# Mutating an antibody Fv against a Streptomyces SCP domain-containing protein

Target sequence: MTSNDLLATAAQRHSADMASRDYFSHTSPDGTDPGDRITAAGYRWSTYGENIAKGQRTPADVMKSWMDSPGHRANILNCSFKEMGIGKQDSGGGPVWTQKFGAR

Starting Fv: VH: EVQLVESGGGLVQPGGSLRLSCAASGFTFSNYFMHWVRQAPGKGLEWVASIYPKTGYSYYADSVKGRFTISADTSKNTAYLQMNSLRAEDTAVYYCARKSSSAYGYYIAYWGQGTLVTVSS VL: DIQMTQSPSSLSASVGDRVTITCRASQSINYYLAWYQQKPGKAPKLLIYSASTLQSGVPSRFSGSRSGTDFTLTISSLQPEDFATYYCQQSFSRFLTFGQGTKVEIK

This is the structural model for those sequences.
């Protein structure tokens, strides 16, 4: 799985939005979902996935938390995903993380 | 209230063309993928095409790729399906569709009434 | 591409019966699965999303579950208005890949 700048851009935007509008969800208050957001960032996808987390301070901590969660781990281990991007935004309740997965 | 109203269906000969319209209201049109899903008589549901109006990015089922073109006009809140080189197997009711606002994923809560396209000699 | 295989393709049942319909994905789709009900001449109606969450306004006799790549729609006590065709649909890869449908008929 390789890094992708468009997925990272979408991930950073979502983390920033969750922090600025004070919500924690895959679905924004405007009703957009992870596929809409990577499309808006210019990523043409055949498949996508998303993990989010709040409060973990380091990449190692957030990865451990995702790997301990069956749903999040399933995304990380899914061989259908070829590319990923990650975003992090500091907030009053701790960092908010977004991991985006995709294939073209 | 979200509303989707299809139009443009009818009888057409094989090899002919037809353009379907989906007039949308009750939501911010540019923020949602618009989908076309068809159903041949007595058969199951088949996804046809999708477009994200804000970027114009579009996706097609293999069965229609190269023959159908999906488009959107954000000034009219309308999606279109231009169908060319029509075949008998394209005979179906065509639905315009949009996802639920309350769920992550493309789970279709909003469907139009459908418009019938009949391709026959 | 992900294939969604529904079974059975049709079934006959009586009012009050427990009905179970299954859908198998050809690869992992996590919880990204919906169930739809369709009556003749009508557009499909969303029943369940995210494998097990009931759409607003759907009676509680409908439920969904997941075991790996196997998904189940259950109607605990079939009502007259439940005679319809049911479709699963994955929302993981490519847009709207539907199963082939299960027709529930009066026995």
């Amino acid at each position: 799985m390789t890094s992708n700048d468009l997925l990272a851009t979408a991930a950073q935007r979502h983390s920033a939005d969750m922090a600025s509008r004070d919500y924690f969800s895959h679905t924004s208050p405007d009703g957009t979902d992870p596929g809409d957001r990577i499309t808006a960032a210019g990523y043409r996808w055949s498949t996508y996935g998303e993990n989010i987390a709040k409060g973990q301070r380091t990449p190692a901590d957030v990865m451990k938390s995702w790997m301990d969660s069956p749903g999040h781990r399933a995304n990380i281990l899914n061989c259908s995903f070829k590319e990923m991007g990650i975003g992090k935004q500091d907030s009053g309740g701790g960092p908010v993380w977004t991991q985006k997965f995709g294939a073209r | 209230e979200v509303q989707l109203v299809e139009s443009g269906g009818g009888l057409v000969q094989p090899g002919g063309s037809l353009r379907l319209s989906c007039a949308a209201s009750g939501f911010t049109f540019s923020n949602y993928f618009m989908h076309w899903v068809r159903q041949a008589p007595g058969k199951g549901l088949e996804w046809v095409a999708s477009i994200y109006p804000k970027t114009g990015y579009s996706y097609y089922a293999d069965s229609v790729k190269g023959r159908f073109t999906i488009s959107a006009d954000t000034s009219k809140n309308t999606a279109y399906l231009q169908m060319n080189s029509l075949r008998a197997e394209d005979t179906a009711v065509y639905y315009c569709a949009r996802k639920s606002s309350s769920a992550y994923g493309y789970y279709i809560a909003y469907w139009g009434q459908g418009t019938l396209v009949t391709v026959s000699s | 591409d992900i294939q969604m295989t529904q079974s059975p393709s049709s079934l006959s049942a009586s009012v009050g019966d427990r009905v179970t319909i299954t859908c198998r994905a050809s690869q992992s789709i996590n919880y990204y699965l919906a169930w739809y009900q369709q009556k003749p001449g009508k557009a499909p109606k969303l029943l369940i999303y995210s494998a097990s969450t009931l759409q607003s306004g759907v009676p509680s006799r409908f439920s969904g579950s997941r075991s790996g790549t196997d998904f189940t729609l259950t109607i605990s006590s079939l009502q007259p208005e439940d005679f319809a065709t049911y479709y699963c649909q994955q929302s993981f890869s490519r847009f709207l890949t539907f199963g082939q449908g299960t027709k529930v008929e009066i026995k």

Binder residues are labelled HC (heavy chain) or LC (light chain) and numbered sequentially along each chain; unlabelled residues belong to the target. All structures and binding effects were a prediction model's presumably reasonable guesses, not measurements.

The site included an acidic stretch (D30, D33, D36) and the aromatic residues W45 and Y48. The HC loops covered both, while the third LC loop hydrogen-bonded to strand residues S46 and T47. The starting Fv was the first template, meaning the best design so far.

## Step 1: HC N31T/Y32K

HC N31 grazed T32 and D36, and HC Y32 hydrogen-bonded to the D30 backbone. The mutations were predicted to leave a poorer binder than the template. No reliable pose emerged to explain why.

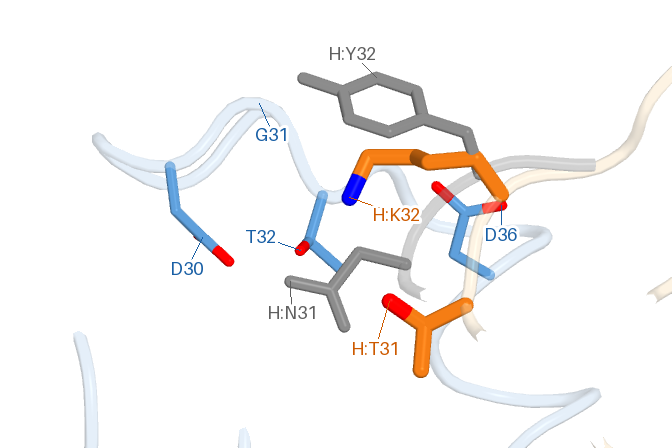
HC N31T/Y32K near D30, T32 and D36, with old side chains gray, new ones orange and target residues blue. These views use one predicted model apiece and draw its polar contacts as dashes; only those that persist from model to model count as bonds in the text.

## Step 2: HC F33W/A103G/Y104S

HC F33 rested on T39 and W45, and HC A103 brushed T27. HC Y104 lay against H26, P34 and Y48 and hydrogen-bonded to the E50 backbone. Predicted binding was much weaker. Serine perhaps could not replace the tyrosine's contacts in this setting, though no mutation was isolated.

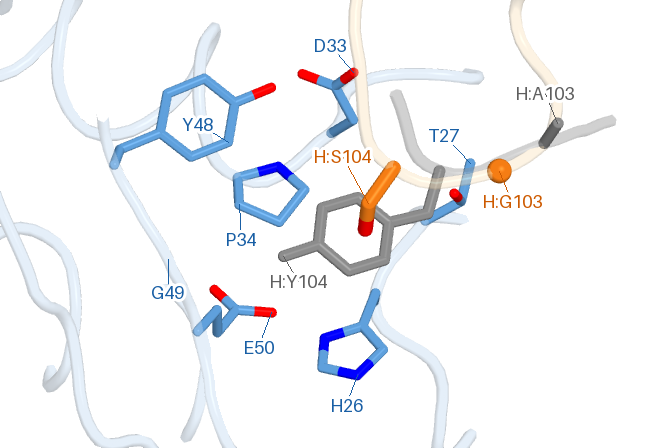
HC A103G/Y104S near H26, T27, P34, Y48 and E50.

## Step 3: HC A103G/Y104S/Y106F

The same two loop mutations accompanied one at HC Y106, which hydrogen-bonded to D36 and leaned on W45 and Y48. The modelled complex was far less stable. Losing the hydroxyl that could bond to D36 may have contributed.

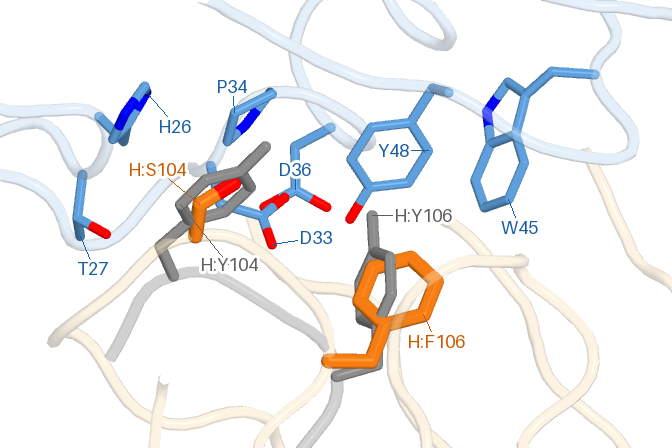
HC Y104S/Y106F near P34, D36, W45 and Y48.

## Step 4: HC Y52D and LC Y32F/F95W

HC Y52 covered D36, T39 and A40, LC Y32 skimmed N75, and LC F95 met W45. The complex was predicted to form less readily. One possible cause was repulsion between the new aspartate and D36.

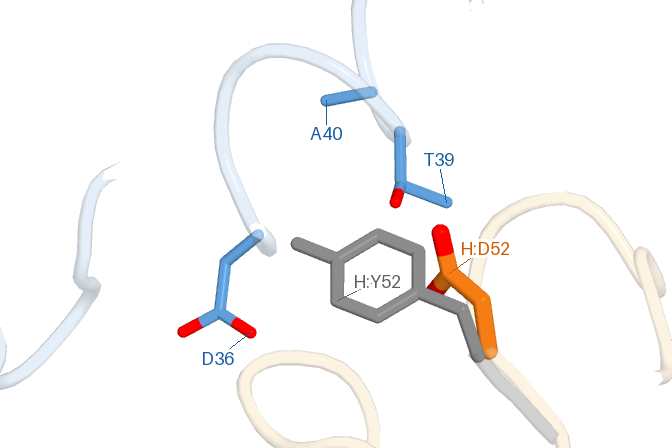
HC Y52D laid onto the template's pose, near D36, T39 and A40.

## Step 5: HC A103G

HC A103 made only glancing contact with T27. Modelling glycine there suggested poorer binding. So small a contact hardly explained the loss; added loop flexibility may have been costly in this template.

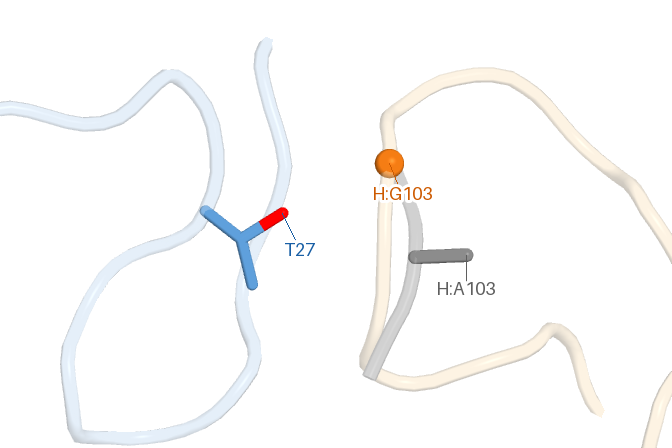
HC A103G beside T27.

## Step 6: HC Y32K/F33W/A103G

In the still unchanged template, these residues contacted the D30 backbone, T39 with W45, and T27, respectively. The mutant complex was predicted to be far tighter, and this design became the template.

The pose shifted. HC K32 formed a salt bridge with D30, lay along G31 and T32, and hydrogen-bonded to T32. HC W33 covered D36, T39 and W45, hydrogen-bonding to T39 and, through its backbone, to D36. The HC G103 backbone bonded to N75. Elsewhere, HC K99 paired with D36 and HC S101 bonded to D33, while HC Y52 and HC Y57 lost some packing.

Each mutation had appeared in a losing design, so they probably worked together, perhaps with glycine letting the loop adapt to the shift.

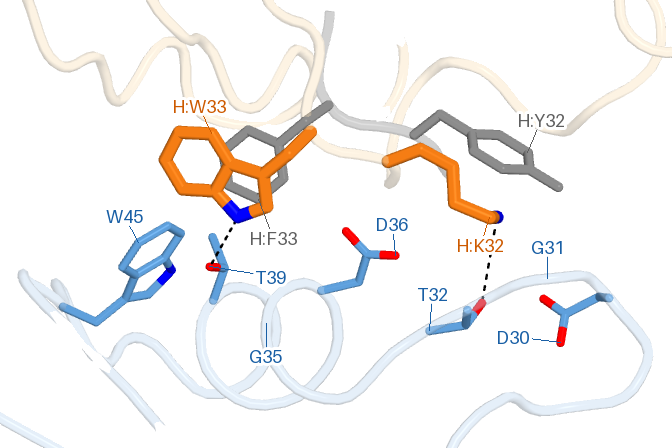
HC Y32K/F33W near D30, T32, D36, T39 and W45.

## Step 7: LC Y31F/Y32M

LC Y31 sat against G71, while LC Y32 hydrogen-bonded to N75 and touched F81. The mutations were predicted to make a much poorer binder. Methionine lacks tyrosine's ring and hydroxyl, which plausibly weakened the hold on F81 and N75.

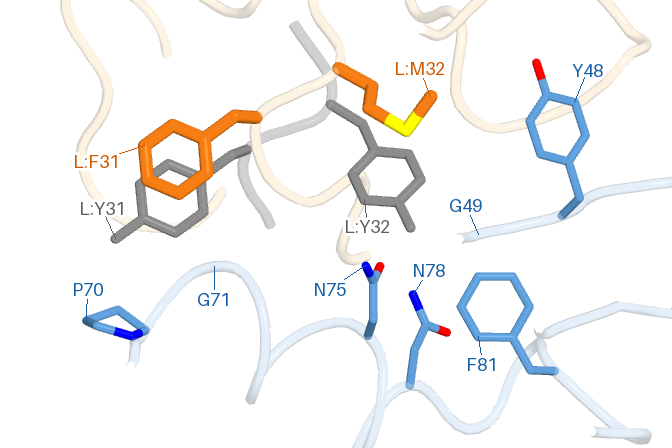
LC Y31F/Y32M near G71, N75 and F81.

## Step 8: HC K32Y/Y52H and LC R94V

HC K32 engaged D30 through T32, HC Y52 touched T39, and LC R94 rested on S46. Computed binding was much weaker. Losing the D30 salt bridge was one candidate cause.

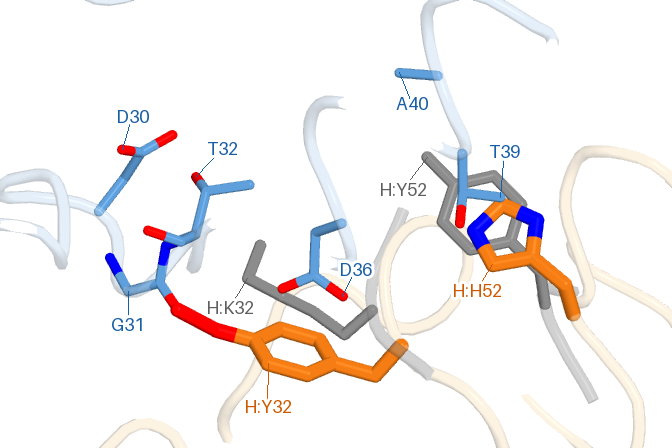
HC K32Y/Y52H near D30, T32 and T39.

## Step 9: HC S100E/Y104S

HC S100 grazed T27 and D33, and HC Y104 now lay against G71 and N75. The modelled complex was more stable, and both mutations were carried forward.

HC E100 only brushed D33, and HC S104 scarcely reached N75. However, HC S101 gained packing with P34, and LC Y32 bonded to the Y48 backbone. The smaller serine may have let its neighbours settle. Unlike in steps 2 and 3, the tyrosine had already left its original contacts, which probably made it dispensable.

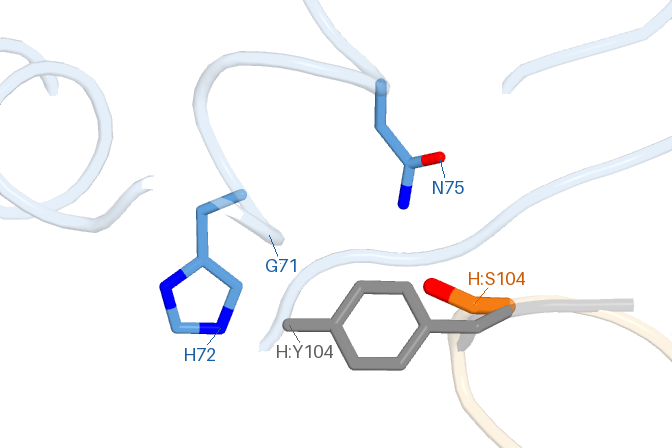
HC Y104S near G71, H72 and N75.

## Step 10: HC K32Y/G103A

HC K32 paired with D30, while the HC G103 backbone hydrogen-bonded to N75 and the E50 backbone. With both reverted, the complex was expected to form far less readily. Alanine's methyl might have disturbed the loop, but losing lysine could have sufficed.

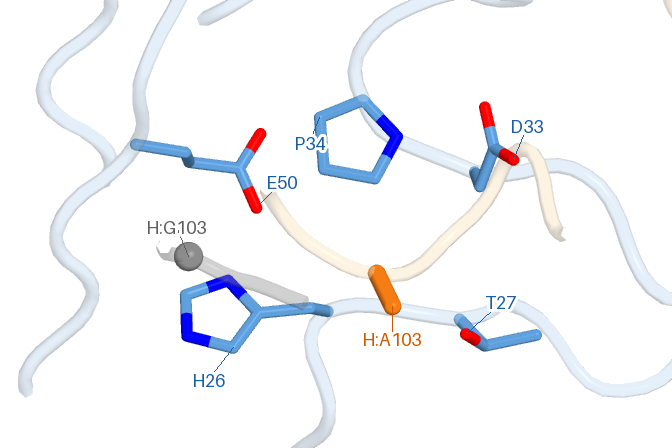
HC G103A laid onto the template's pose, near H26, P34 and E50.

## Step 11: HC K32Y

This reversion replaced only the lysine that met D30, G31 and T32. The prediction suggested much poorer binding. HC K32 therefore mattered in its own right, probably because a flexible, positive side chain suited this acidic loop.

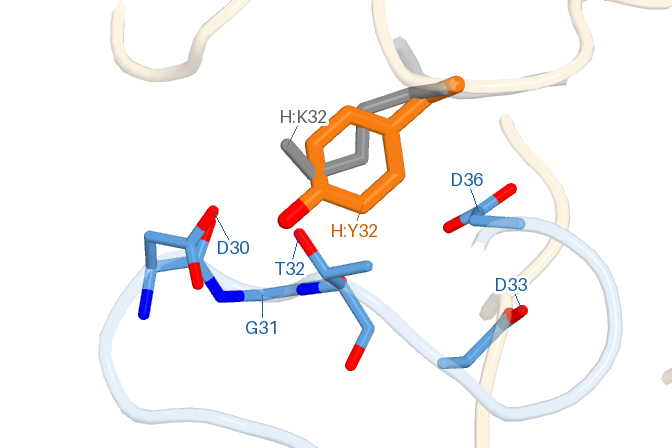
HC K32Y laid onto the template's pose, near D30, G31 and T32.

## Step 12: LC F92N

LC F92 lay against N78 and S80, with its backbone bonded to T47. The complex bearing asparagine was computed to be tighter, and this design became the template.

LC N92 kept the T47 bond and hydrogen-bonded to N78 and S80, so an amide apparently suited these polar residues better than a phenyl ring. HC K99 gained contacts with W45 and Y48, and LC N30 with N78. LC Y32 lost its Y48 bond, and LC R94 its W45 contact.

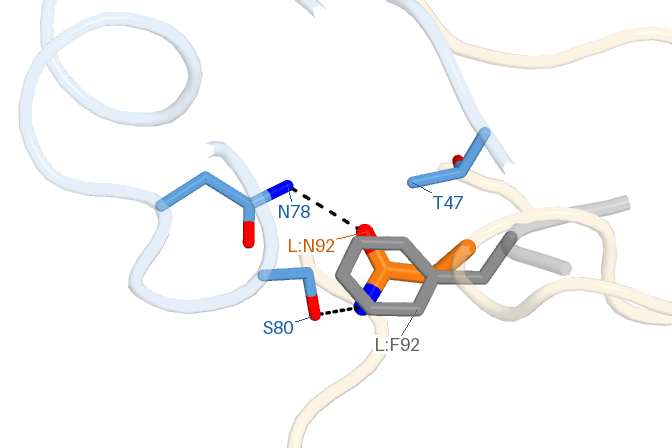
LC F92N near T47, N78 and S80.

## Step 13: HC E100K/S101R/S102H

HC S101 nestled against P34 and hydrogen-bonded to D33 and Y48; its two neighbours made only marginal contacts. The mutations were predicted to leave a far poorer binder. Arginine may have been too bulky for the serine's niche, however attractive its charge near D33.

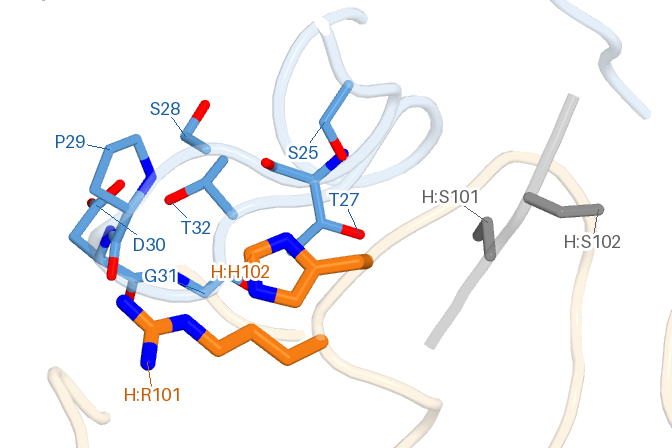
HC S101R/S102H laid onto the template's pose, near T27, P29 and D30.

## Step 14: HC E100T and LC R94V

HC E100 skimmed D33, and LC R94 leaned on S46. Predicted binding was much weaker. These modest contacts did not explain so large a loss.

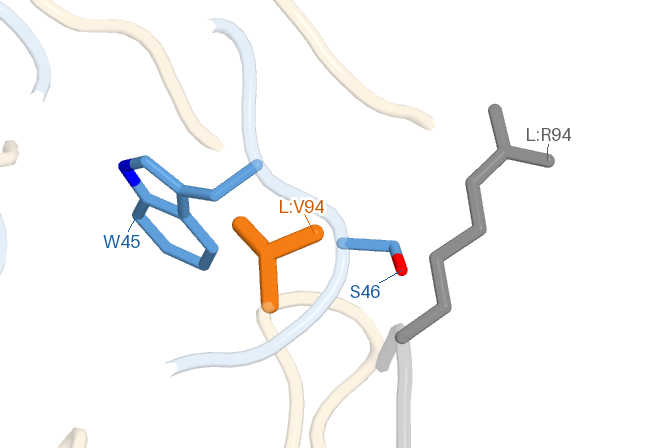
LC R94V laid onto the template's pose, near W45 and S46.

## Step 15: HC K32R/K99Y and LC R94H

HC K32 now touched G31 and T32 without its D30 salt bridge, and LC R94 met S46. HC K99 paired with D33 and D36, rested on W45 and bonded to Y48. The modelled complex was far less stable.

The Fv adopted a different pose, with LC H94 contacting T27, G31 and D33, while HC R32 and HC Y99 found no lasting partner. Removing the charge between two aspartates plausibly undid the earlier arrangement.

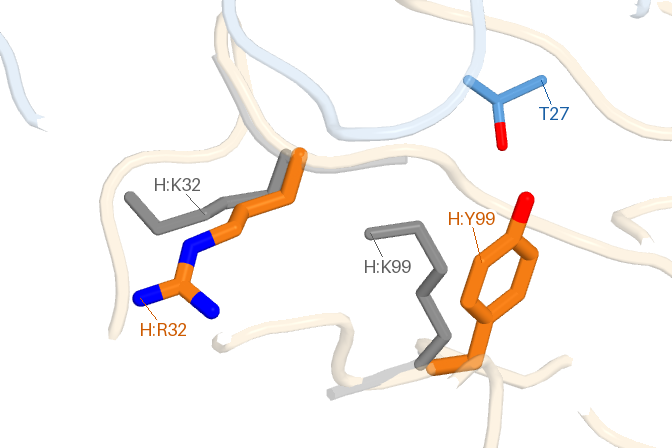
HC K32R/K99Y with T27, the old binder laid onto the new pose.

## Step 16: HC N31T and LC Y31N

HC N31 grazed T32 and D36, while LC Y31 covered G71 and A74. The complex was predicted to form less readily.

HC T31 brushed D36, and LC N31 made no consistent contact, suggesting that a ring suited that helix surface better. HC K32 also moved toward D33 and D36, and HC W33 lost its backbone bond to D36.

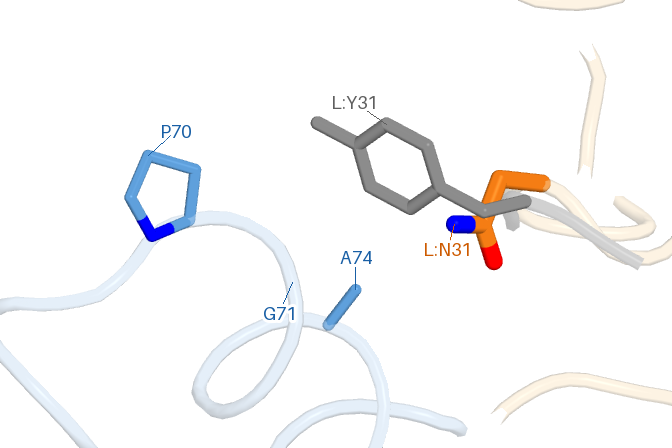
LC Y31N near P70, G71 and A74.

## Step 17: HC W33K/G103Y

HC W33 spanned D36, T39 and W45, and the HC G103 backbone bonded to E50 and N75. The mutant complex was expected to be far looser than the template's. Lysine probably could not replace the broad indole surface, and tyrosine may have crowded the loop.

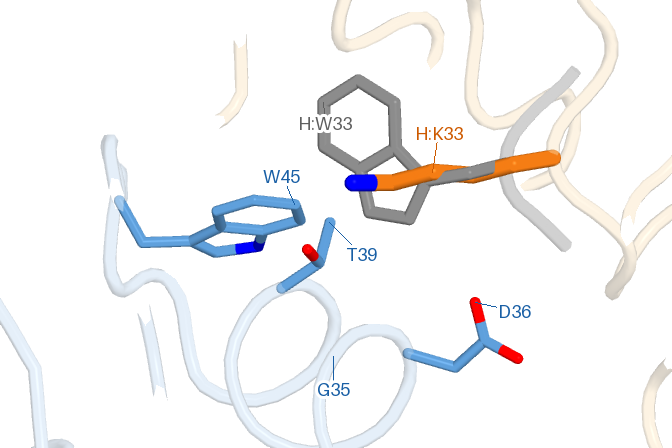
HC W33K near G35, D36, T39 and W45.

## The design bearing HC Y32K/F33W/S100E/A103G/Y104S and LC F92N

The step 12 design was the best overall, with a confidently modelled interface and far better predicted binding than the start.

Final Fv: VH: EVQLVESGGGLVQPGGSLRLSCAASGFTFSNKWMHWVRQAPGKGLEWVASIYPKTGYSYYADSVKGRFTISADTSKNTAYLQMNSLRAEDTAVYYCARKESSGSGYYIAYWGQGTLVTVSS VL: DIQMTQSPSSLSASVGDRVTITCRASQSINYYLAWYQQKPGKAPKLLIYSASTLQSGVPSRFSGSRSGTDFTLTISSLQPEDFATYYCQQSNSRFLTFGQGTKVEIK

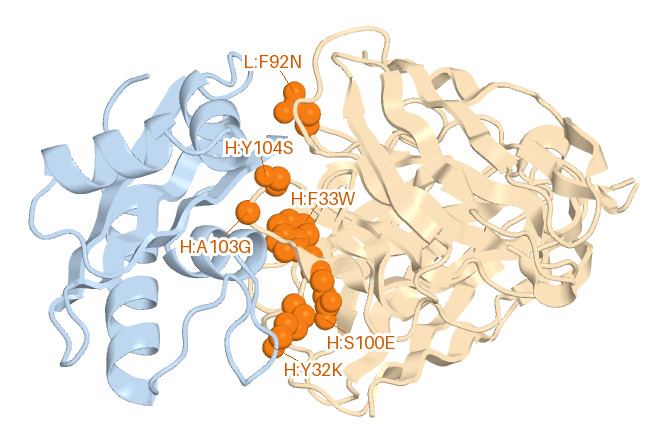
The final complex, with the target pale blue, the binder pale orange and mutated side chains as orange spheres.

## What the predictions favored

Along the acidic stretch, the predictions favored lysine at HC 32, lysine at HC 99 pairing with D33 and D36, and a small hydrogen-bonding serine at HC 101. Aromatic side chains at HC 33, 52, 57, 59 and 106 covered T39, W45 and Y48. Small residues at HC 103 and 104 were favored only alongside HC K32 and HC W33, in the shifted pose.

On the light chain, the preferred design had tyrosines at LC 31 and 32 against G71, A74, N75 and F81, and an amide at LC 92 for N78 and S80. Only HC K32 and LC N92 were supported by single mutations; the other preferences rested on contacts and combined changes.

The designs to avoid, by these predictions, placed an acid near D36 at HC 52, added bulk at HC 101 to 103, stripped the LC tyrosines, or replaced HC K32, HC W33, HC K99 or LC R94.